Scientist: How does a small helical protein hold a surface that mixes acidic side chains with aromatic and aliphatic patches? That is the problem posed by our target, a transporter from Clostridiaceae, or possibly one domain of it.

The target sequence is MKKSFILEQCRRIEVIHSEESEEAKANNEKWLIVYNEGYKEVINDFKSLLKSTGSNMGIGKNEKQVLKKWLKKVIKQSHSNIAELDKKYNYVNNIEEISEEDKINYNFNFGMDCMAYTLIDILERKLYVNKLK

The starting minibinder, our lead for now, is MKTIEDLLEAIKILKGEDEAKKFAEAIENNPETKKQIEKVLKDPTDENLEELKKLARKSKDPRLYFIYILLKTLYEAAKEN

The two are predicted to dock like this:
């Protein structure tokens, strides 16, 4: 699998999220600013890991598995934090009763979780690759 | 992808069955956004996606917002092909 193909999928996603992040800042939508910070952390770290993994010609099966293992570690941590807060608050139905710190943690982890799943899907050539065609 | 059932199957592929159930609840708990999701699925245009964006952001529900991001991403990629 060529690194340029993976980076092009990342670029498409980053364009949309950059626009959303700027709009969230302009409208002072803190939950969404924090969400976009979470996604950005994961995709930036992923791109750094991708560039240091495999060769200039691309990544093979072993390198793809290394990247997926790292992404699954991100998901394990982010999903655990989301599930804990969903159990504690039933988040969406109780948002006004939730502390600012817990809202920040929830939305930051949600952004990380979503990006990590998206990147696994790209590596597996599933929804984002096959459904686009 | 034409129906909410198709969307939920895509989310199941992406995030697993347990999260797909939570997405289904999020959609059902917001009828106005549900209606707009259905509209985007049948007629994906810039205007319909912009309205979905507004409703998803108003909801403050990150699952509804992810649905907007997913559909926007697929739509933009389809335009490039």

Colleague: All structures and outcomes here are computed, and none has been checked by experiment. Mutations are always in the binder, and the residues they contact are the target's.

Scientist: Take Arg57His+Asp61Pro+Glu80Ala. Arg57, in helix 4, forms salt bridges with target Glu20, Glu23 and Glu29. Loop residue Asp61 rests on Val92, and Glu80 pairs with Arg12. Would this variant beat the current lead?

Colleague: Probably not; it is predicted to fall short. His57 keeps a hydrogen bond to Glu29, Pro61 meets Asn93, and Ala80 has no steady partner. Losing the salt bridges at both sites is a plausible cause.

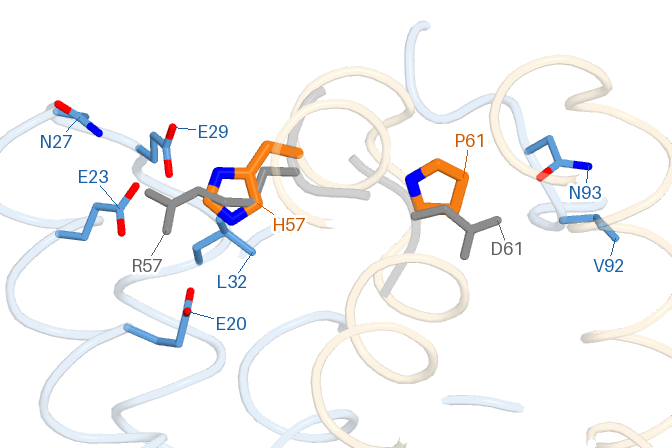
Arg57His and Asp61Pro near target Glu20, Glu23, Glu29 and Val92, with old side chains gray, new ones orange and target residues blue. In every panel, a dashed line is a polar contact in that particular model; the text goes by what most predictions agree on, which may be fewer bonds.

Scientist: In Leu14Tyr+Glu19Gln+Asp61Asn, helix 1's Leu14 starts against target Asp121, Leu127 and Tyr128, Glu19 against His79, and Asp61 against Val92. Which way does binding move?

Colleague: Neither way, in the prediction. The binder shifts, with Tyr14 lying on Tyr117 and Ile120 and hydrogen-bonding to Lys126. Gln19 grazes Asp86, and Asn61 bonds to the Asn93 backbone. New contacts seem to offset old ones.

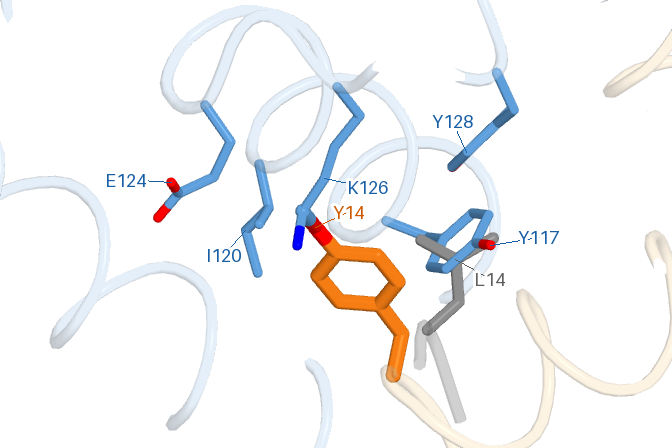
Leu14Tyr near target Tyr117, Ile120 and Lys126, with the old binder laid onto the new pose.

Scientist: Consider Leu14Lys+Phe66Lys+Tyr68Lys. Besides Leu14, it changes helix 5, where Phe66 touches target Cys114 and Tyr68 hydrogen-bonds to Glu20. Should it bind worse?

Colleague: Yes, far worse by prediction, and no reliable binding arrangement emerges. Despite the acids nearby, lysines probably pay heavily for shedding water where leucine and aromatic rings sat.

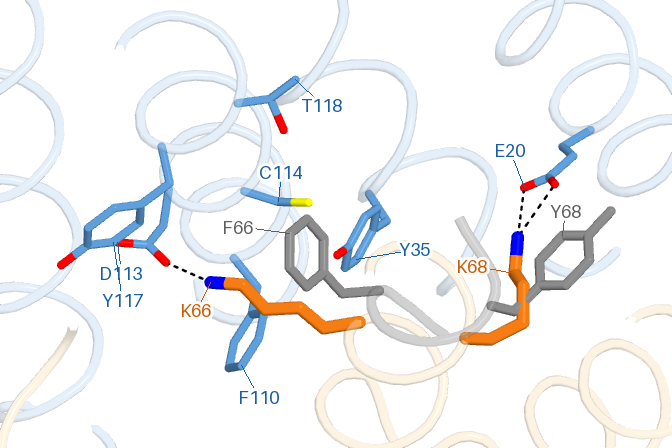
Phe66Lys and Tyr68Lys near target Glu20, Phe110 and Cys114.

Scientist: Leu70Met+Ala77Lys+Asn81Trp alters the binder's C-terminal stretch. Leu70 contacts target Tyr128, Ala77 contacts Leu132, and Asn81 only brushes Leu132. Would it lose grip?

Colleague: No, its predicted grip tightens, making it the current lead. Met70 stays on Tyr128. Lys77 hydrogen-bonds to the backbone of Tyr128 and Val129, despite the like charge of Arg12 nearby, and Trp81 lies against Asn130 and Lys131. Lysine suits exposed carbonyls where a helix ends, and tryptophan offers a broad face, but the credit can't be divided.

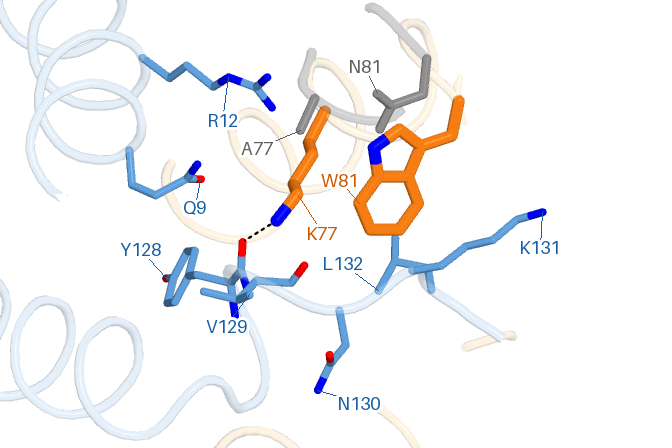
Ala77Lys and Asn81Trp near target Arg12, Tyr128, Val129, Asn130 and Lys131.

Scientist: Leu14 now sits against target Tyr117, Asp121 and Tyr128, Ala56 skims Trp31, and Lys77 holds that backbone. Does Leu14Asn+Ala56Glu+Lys77Pro raise, lower or preserve binding?

Colleague: It lowers predicted binding sharply. Asn14 hydrogen-bonds to Asp121 but leaves Tyr128, and Glu56 finds no lasting partner. Pro77 cannot donate hydrogen bonds and may distort helix 5, which could explain why Glu80 also loses target Arg12.

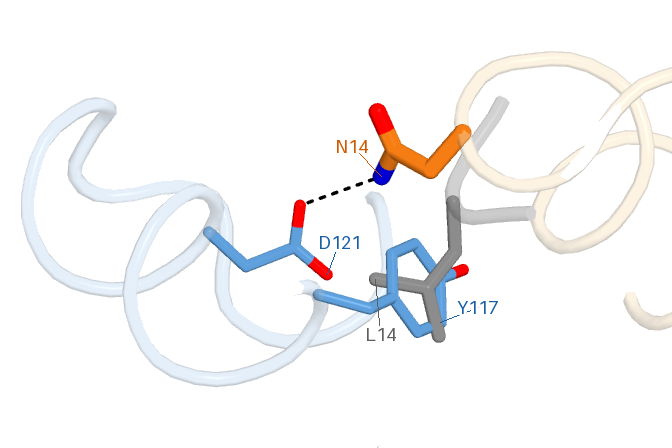
Leu14Asn near target Tyr117 and Asp121, with the old binder laid onto the new pose.

Scientist: Lys60, in the loop before helix 5, leans on target Trp31. Would Lys60Thr outdo the current lead?

Colleague: Probably not; they come out even in the model. Thr60 also touches Trp31, so this contact apparently needs neither length nor positive charge.

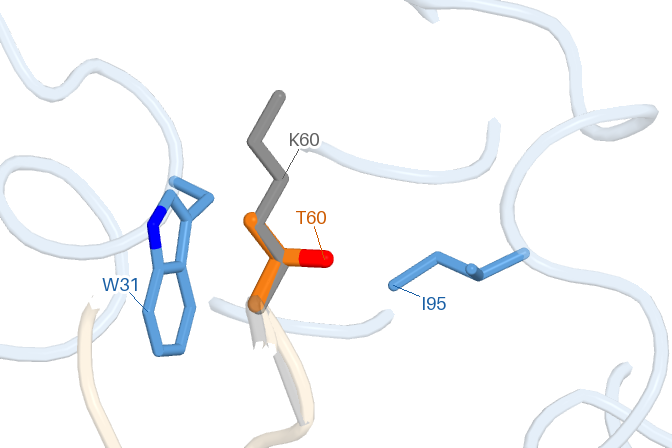
Lys60Thr near target Trp31 and Ile95.

Scientist: For Lys15His+Pro62Leu+Glu80Trp, Lys15 begins paired with target Asp113, and Glu80 with Arg12. Pro62 nestles among Trp31, Tyr35, Tyr106 and Phe110. What direction does binding take?

Colleague: Steeply downward, as predicted. Both salt bridges vanish: His15 rests on Cys114 and Tyr117, while Trp80 has no stable contact. Leu62 keeps the aromatic neighbors and adds Asn107, but may be a poorer start to helix 5 than compact, rigid proline.

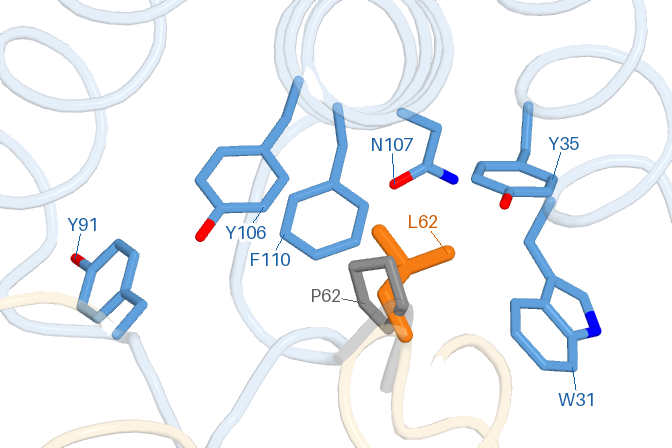
Pro62Leu among target Trp31, Tyr35, Tyr106 and Phe110.

Scientist: Ile13, in helix 1, hardly reaches target Lys126. Should Ile13Ala bind worse than the current lead?

Colleague: No, it is expected to bind better, and it becomes the current lead. Ala13 makes no steady target contact, so the contacts don't explain the gain. Alanine favors helices and might help the binder settle, but that is conjecture.

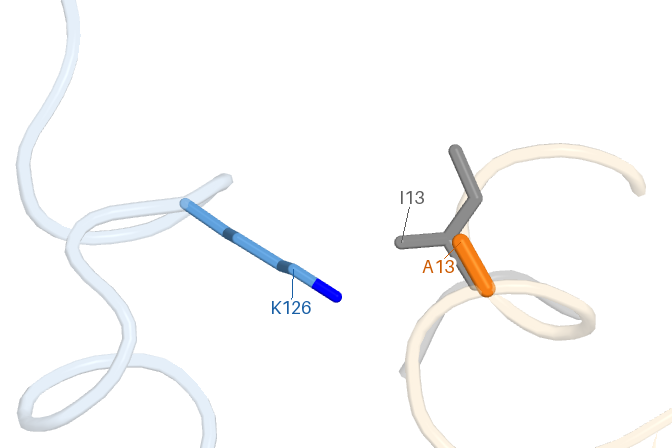
Ile13Ala near target Lys126.

Scientist: In Phe23Tyr+Lys53Ser+Glu76Met, only Lys53 has a regular partner beforehand, through a salt bridge to target Glu23. Would the grip loosen?

Colleague: No, the modelled grip stays about the same. Ser53 gives up the bridge, Tyr23 grazes Phe110 and Cys114, and Met76 settles on Ile16. That bridge looks dispensable here, though compensation is possible.

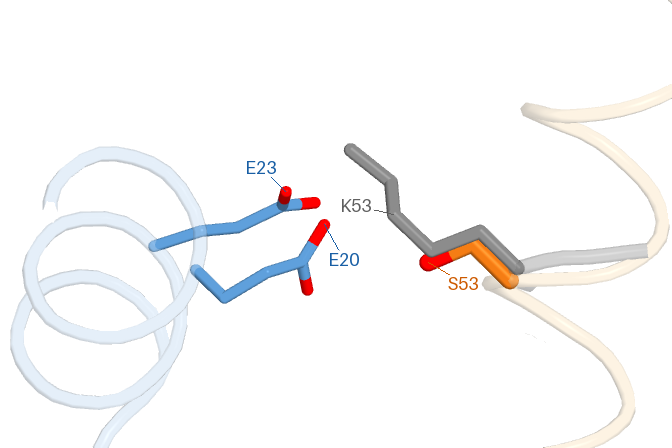
Lys53Ser near target Glu20 and Glu23.

Scientist: Lys15 pairs with target Asp113, and Lys77 bonds to the backbone of Tyr128 and Val129. Arg63 bridges to Asp86, hydrogen-bonds to Tyr106 and touches Phe110. What does Lys15Phe+Arg63Trp+Lys77Glu do to binding?

Colleague: It lowers it in the prediction. Phe15 lies on Tyr117 and Trp63 retains Tyr106 and Phe110, but neither can pair with an aspartate. Glu77 cannot donate to carbonyls and scarcely meets Arg12. Stripping positive charges from an acidic interface probably hurts.

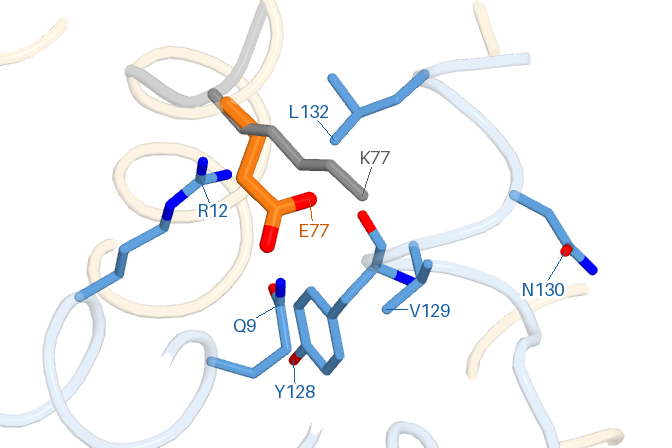
Lys77Glu near target Arg12, Tyr128 and Val129.

Scientist: Glu76, in helix 5, has no steady target contact. Would Glu76Met alone beat the current lead?

Colleague: Probably not; its predicted binding is weaker. Met76 again touches Ile16, so the contacts don't account for the drop. The other mutations may have masked this cost in the earlier combination.

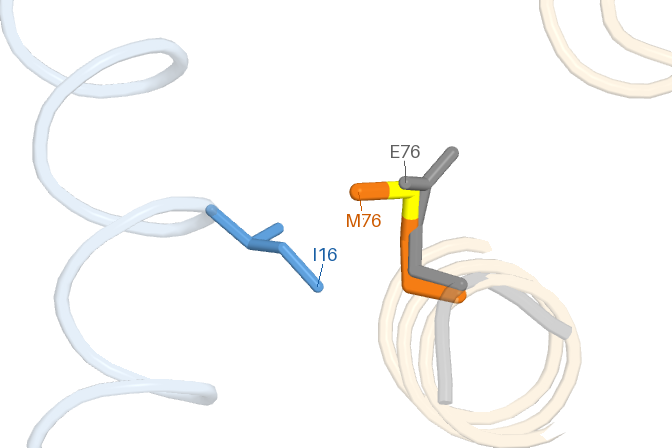
Glu76Met near target Ile16.

Scientist: Arg57Lys+Asp61Ser+Phe66Ile changes the residues facing the target's glutamate cluster, Val92 and Cys114, respectively. Which way does binding go?

Colleague: Far downward, by prediction. Lys57 keeps Glu23 and Glu29 but misses Glu20, Ser61 makes only glancing contacts, and Ile66 moves to Tyr35 and Phe110. Arginine's broad charged tip may span the cluster better, though losing the ring at 66 could matter as much.

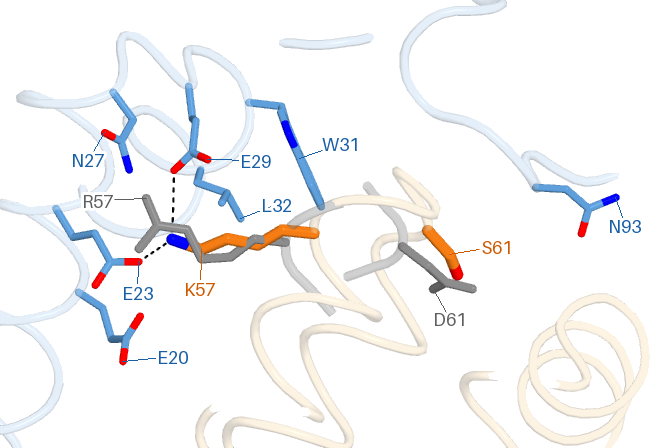
Arg57Lys and Asp61Ser near target Glu20, Glu23, Glu29 and Asn93.

Scientist: Glu19 touches target His79, Arg57 holds the glutamates, and Lys60 touches Trp31. Should Glu19Leu+Arg57Met+Lys60Met bind worse?

Colleague: Yes, the prediction is much worse, with no trustworthy placement of the binder. Since position 60 tolerated losing its charge, I suspect Met57, which cannot balance the glutamates, though Leu19 may contribute.

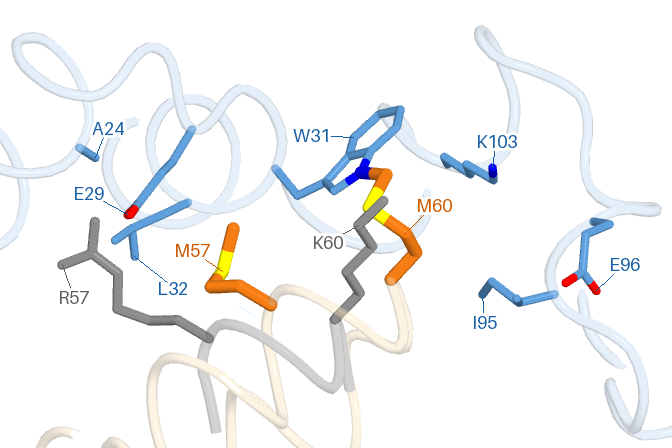
Arg57Met and Lys60Met near target Glu29, Trp31 and Leu32.

Scientist: Asp61 still rests on target Val92. Would Asp61Asn by itself lose grip?

Colleague: No, its computed grip is essentially unchanged. Asn61 hydrogen-bonds to the Asn93 backbone and binder Lys60 gains contacts with Asn94 and Ile95, while Pro62 loses Tyr35. It looks like an even trade.

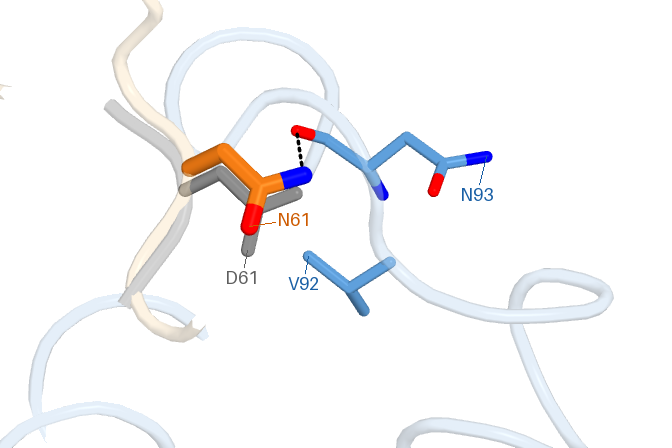
Asp61Asn near target Val92 and Asn93.

Scientist: Leu14 sits on target Tyr117, Asp121 and Tyr128, Glu19 on His79, and Lys77 at the Tyr128 and Val129 backbone. Does Leu14Ile+Glu19Met+Lys77Gln raise, lower or preserve binding?

Colleague: It lowers expected binding greatly. Ile14 keeps only Tyr117, Met19 brushes Phe110, and Gln77 touches Leu127 and Tyr128 without the backbone bonds. Binder Arg63 also loses Asp86 and Tyr106, so the disturbance seems to spread across the interface.

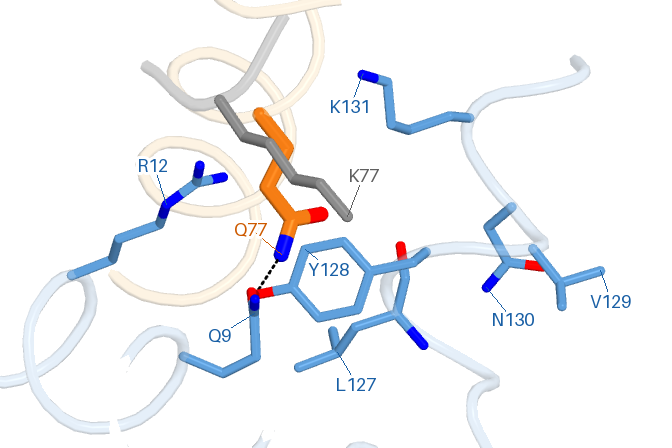
Lys77Gln near target Leu127, Tyr128 and Val129.

Scientist: Asn29, in helix 2, just skims target Asn93. Would Asn29Gly surpass the current lead?

Colleague: Probably not; the model has them level. Gly29 has no persistent contact, and the original one apparently contributed little.

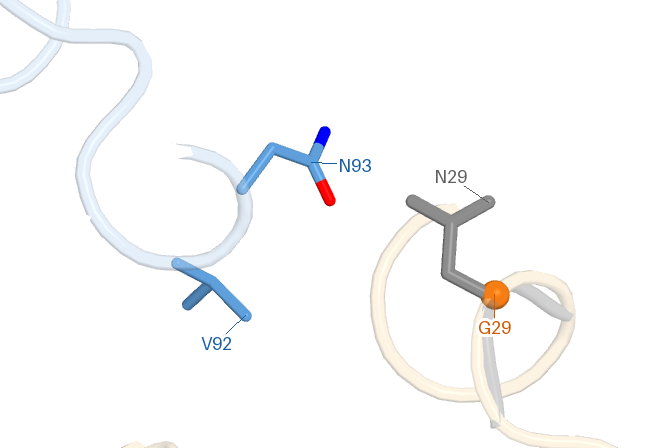
Asn29Gly near target Val92 and Asn93.

Scientist: Arg63 engages target Asp86, Tyr106 and Phe110, Tyr75 touches Leu132, and Lys77 has its backbone bonds. Where does Arg63Lys+Tyr75Trp+Lys77Leu take binding?

Colleague: Downward, in the prediction. Lys63 preserves arginine's contacts, but Trp75 hardly reaches Leu132, and Leu77 turns to Arg12, abandoning the Tyr128 and Val129 backbone. Those losses are the likelier causes.

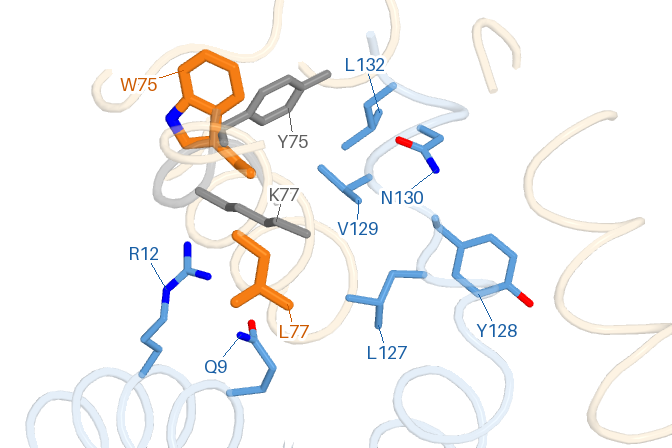
Lys77Leu and Tyr75Trp near target Arg12, Tyr128, Val129 and Leu132.

Scientist: Which design comes out best overall?

Colleague: The one carrying Ile13Ala+Leu70Met+Ala77Lys+Asn81Trp. It is predicted to bind better than the start, with a confidently modelled interface.

Its sequence is MKTIEDLLEAIKALKGEDEAKKFAEAIENNPETKKQIEKVLKDPTDENLEELKKLARKSKDPRLYFIYIMLKTLYEKAKEW

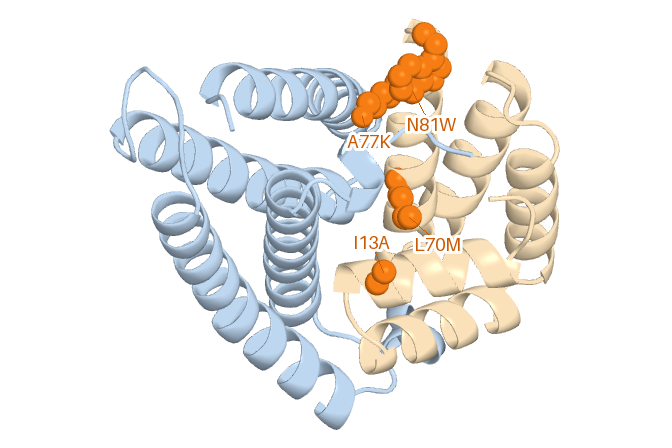
The final complex, with the target pale blue, the binder pale orange and side chains that differ from the start as orange spheres.

Scientist: So what does this target want from a binder?

Colleague: The predictions favor a nonpolar core flanked by well-placed positive charges. Binder Pro62, Tyr65 and Phe66 cover the target's patch of Trp31, Tyr35, Phe110 and Cys114, while Tyr68 hydrogen-bonds to Glu20. Position 14 suits leucine, or perhaps tyrosine, against target Tyr117. Around that core, they favor arginine at 57 for the glutamate cluster, a cation at 63 for Asp86, lysine at 15 for Asp113, and glutamate at 80 for Arg12.

They also favor Lys77 bonding to the target's C-terminal backbone, with Met70 and Trp81 alongside, and a small alanine at 13. Binder positions 29 and 60 look permissive, and 61 accepts asparagine.

The predictions discourage lysines in the core, removal of the charge at 57, replacement of Lys77, and methionine at 76 despite its extra contact. Most of these preferences come from combined mutations, so each residue's share remains uncertain.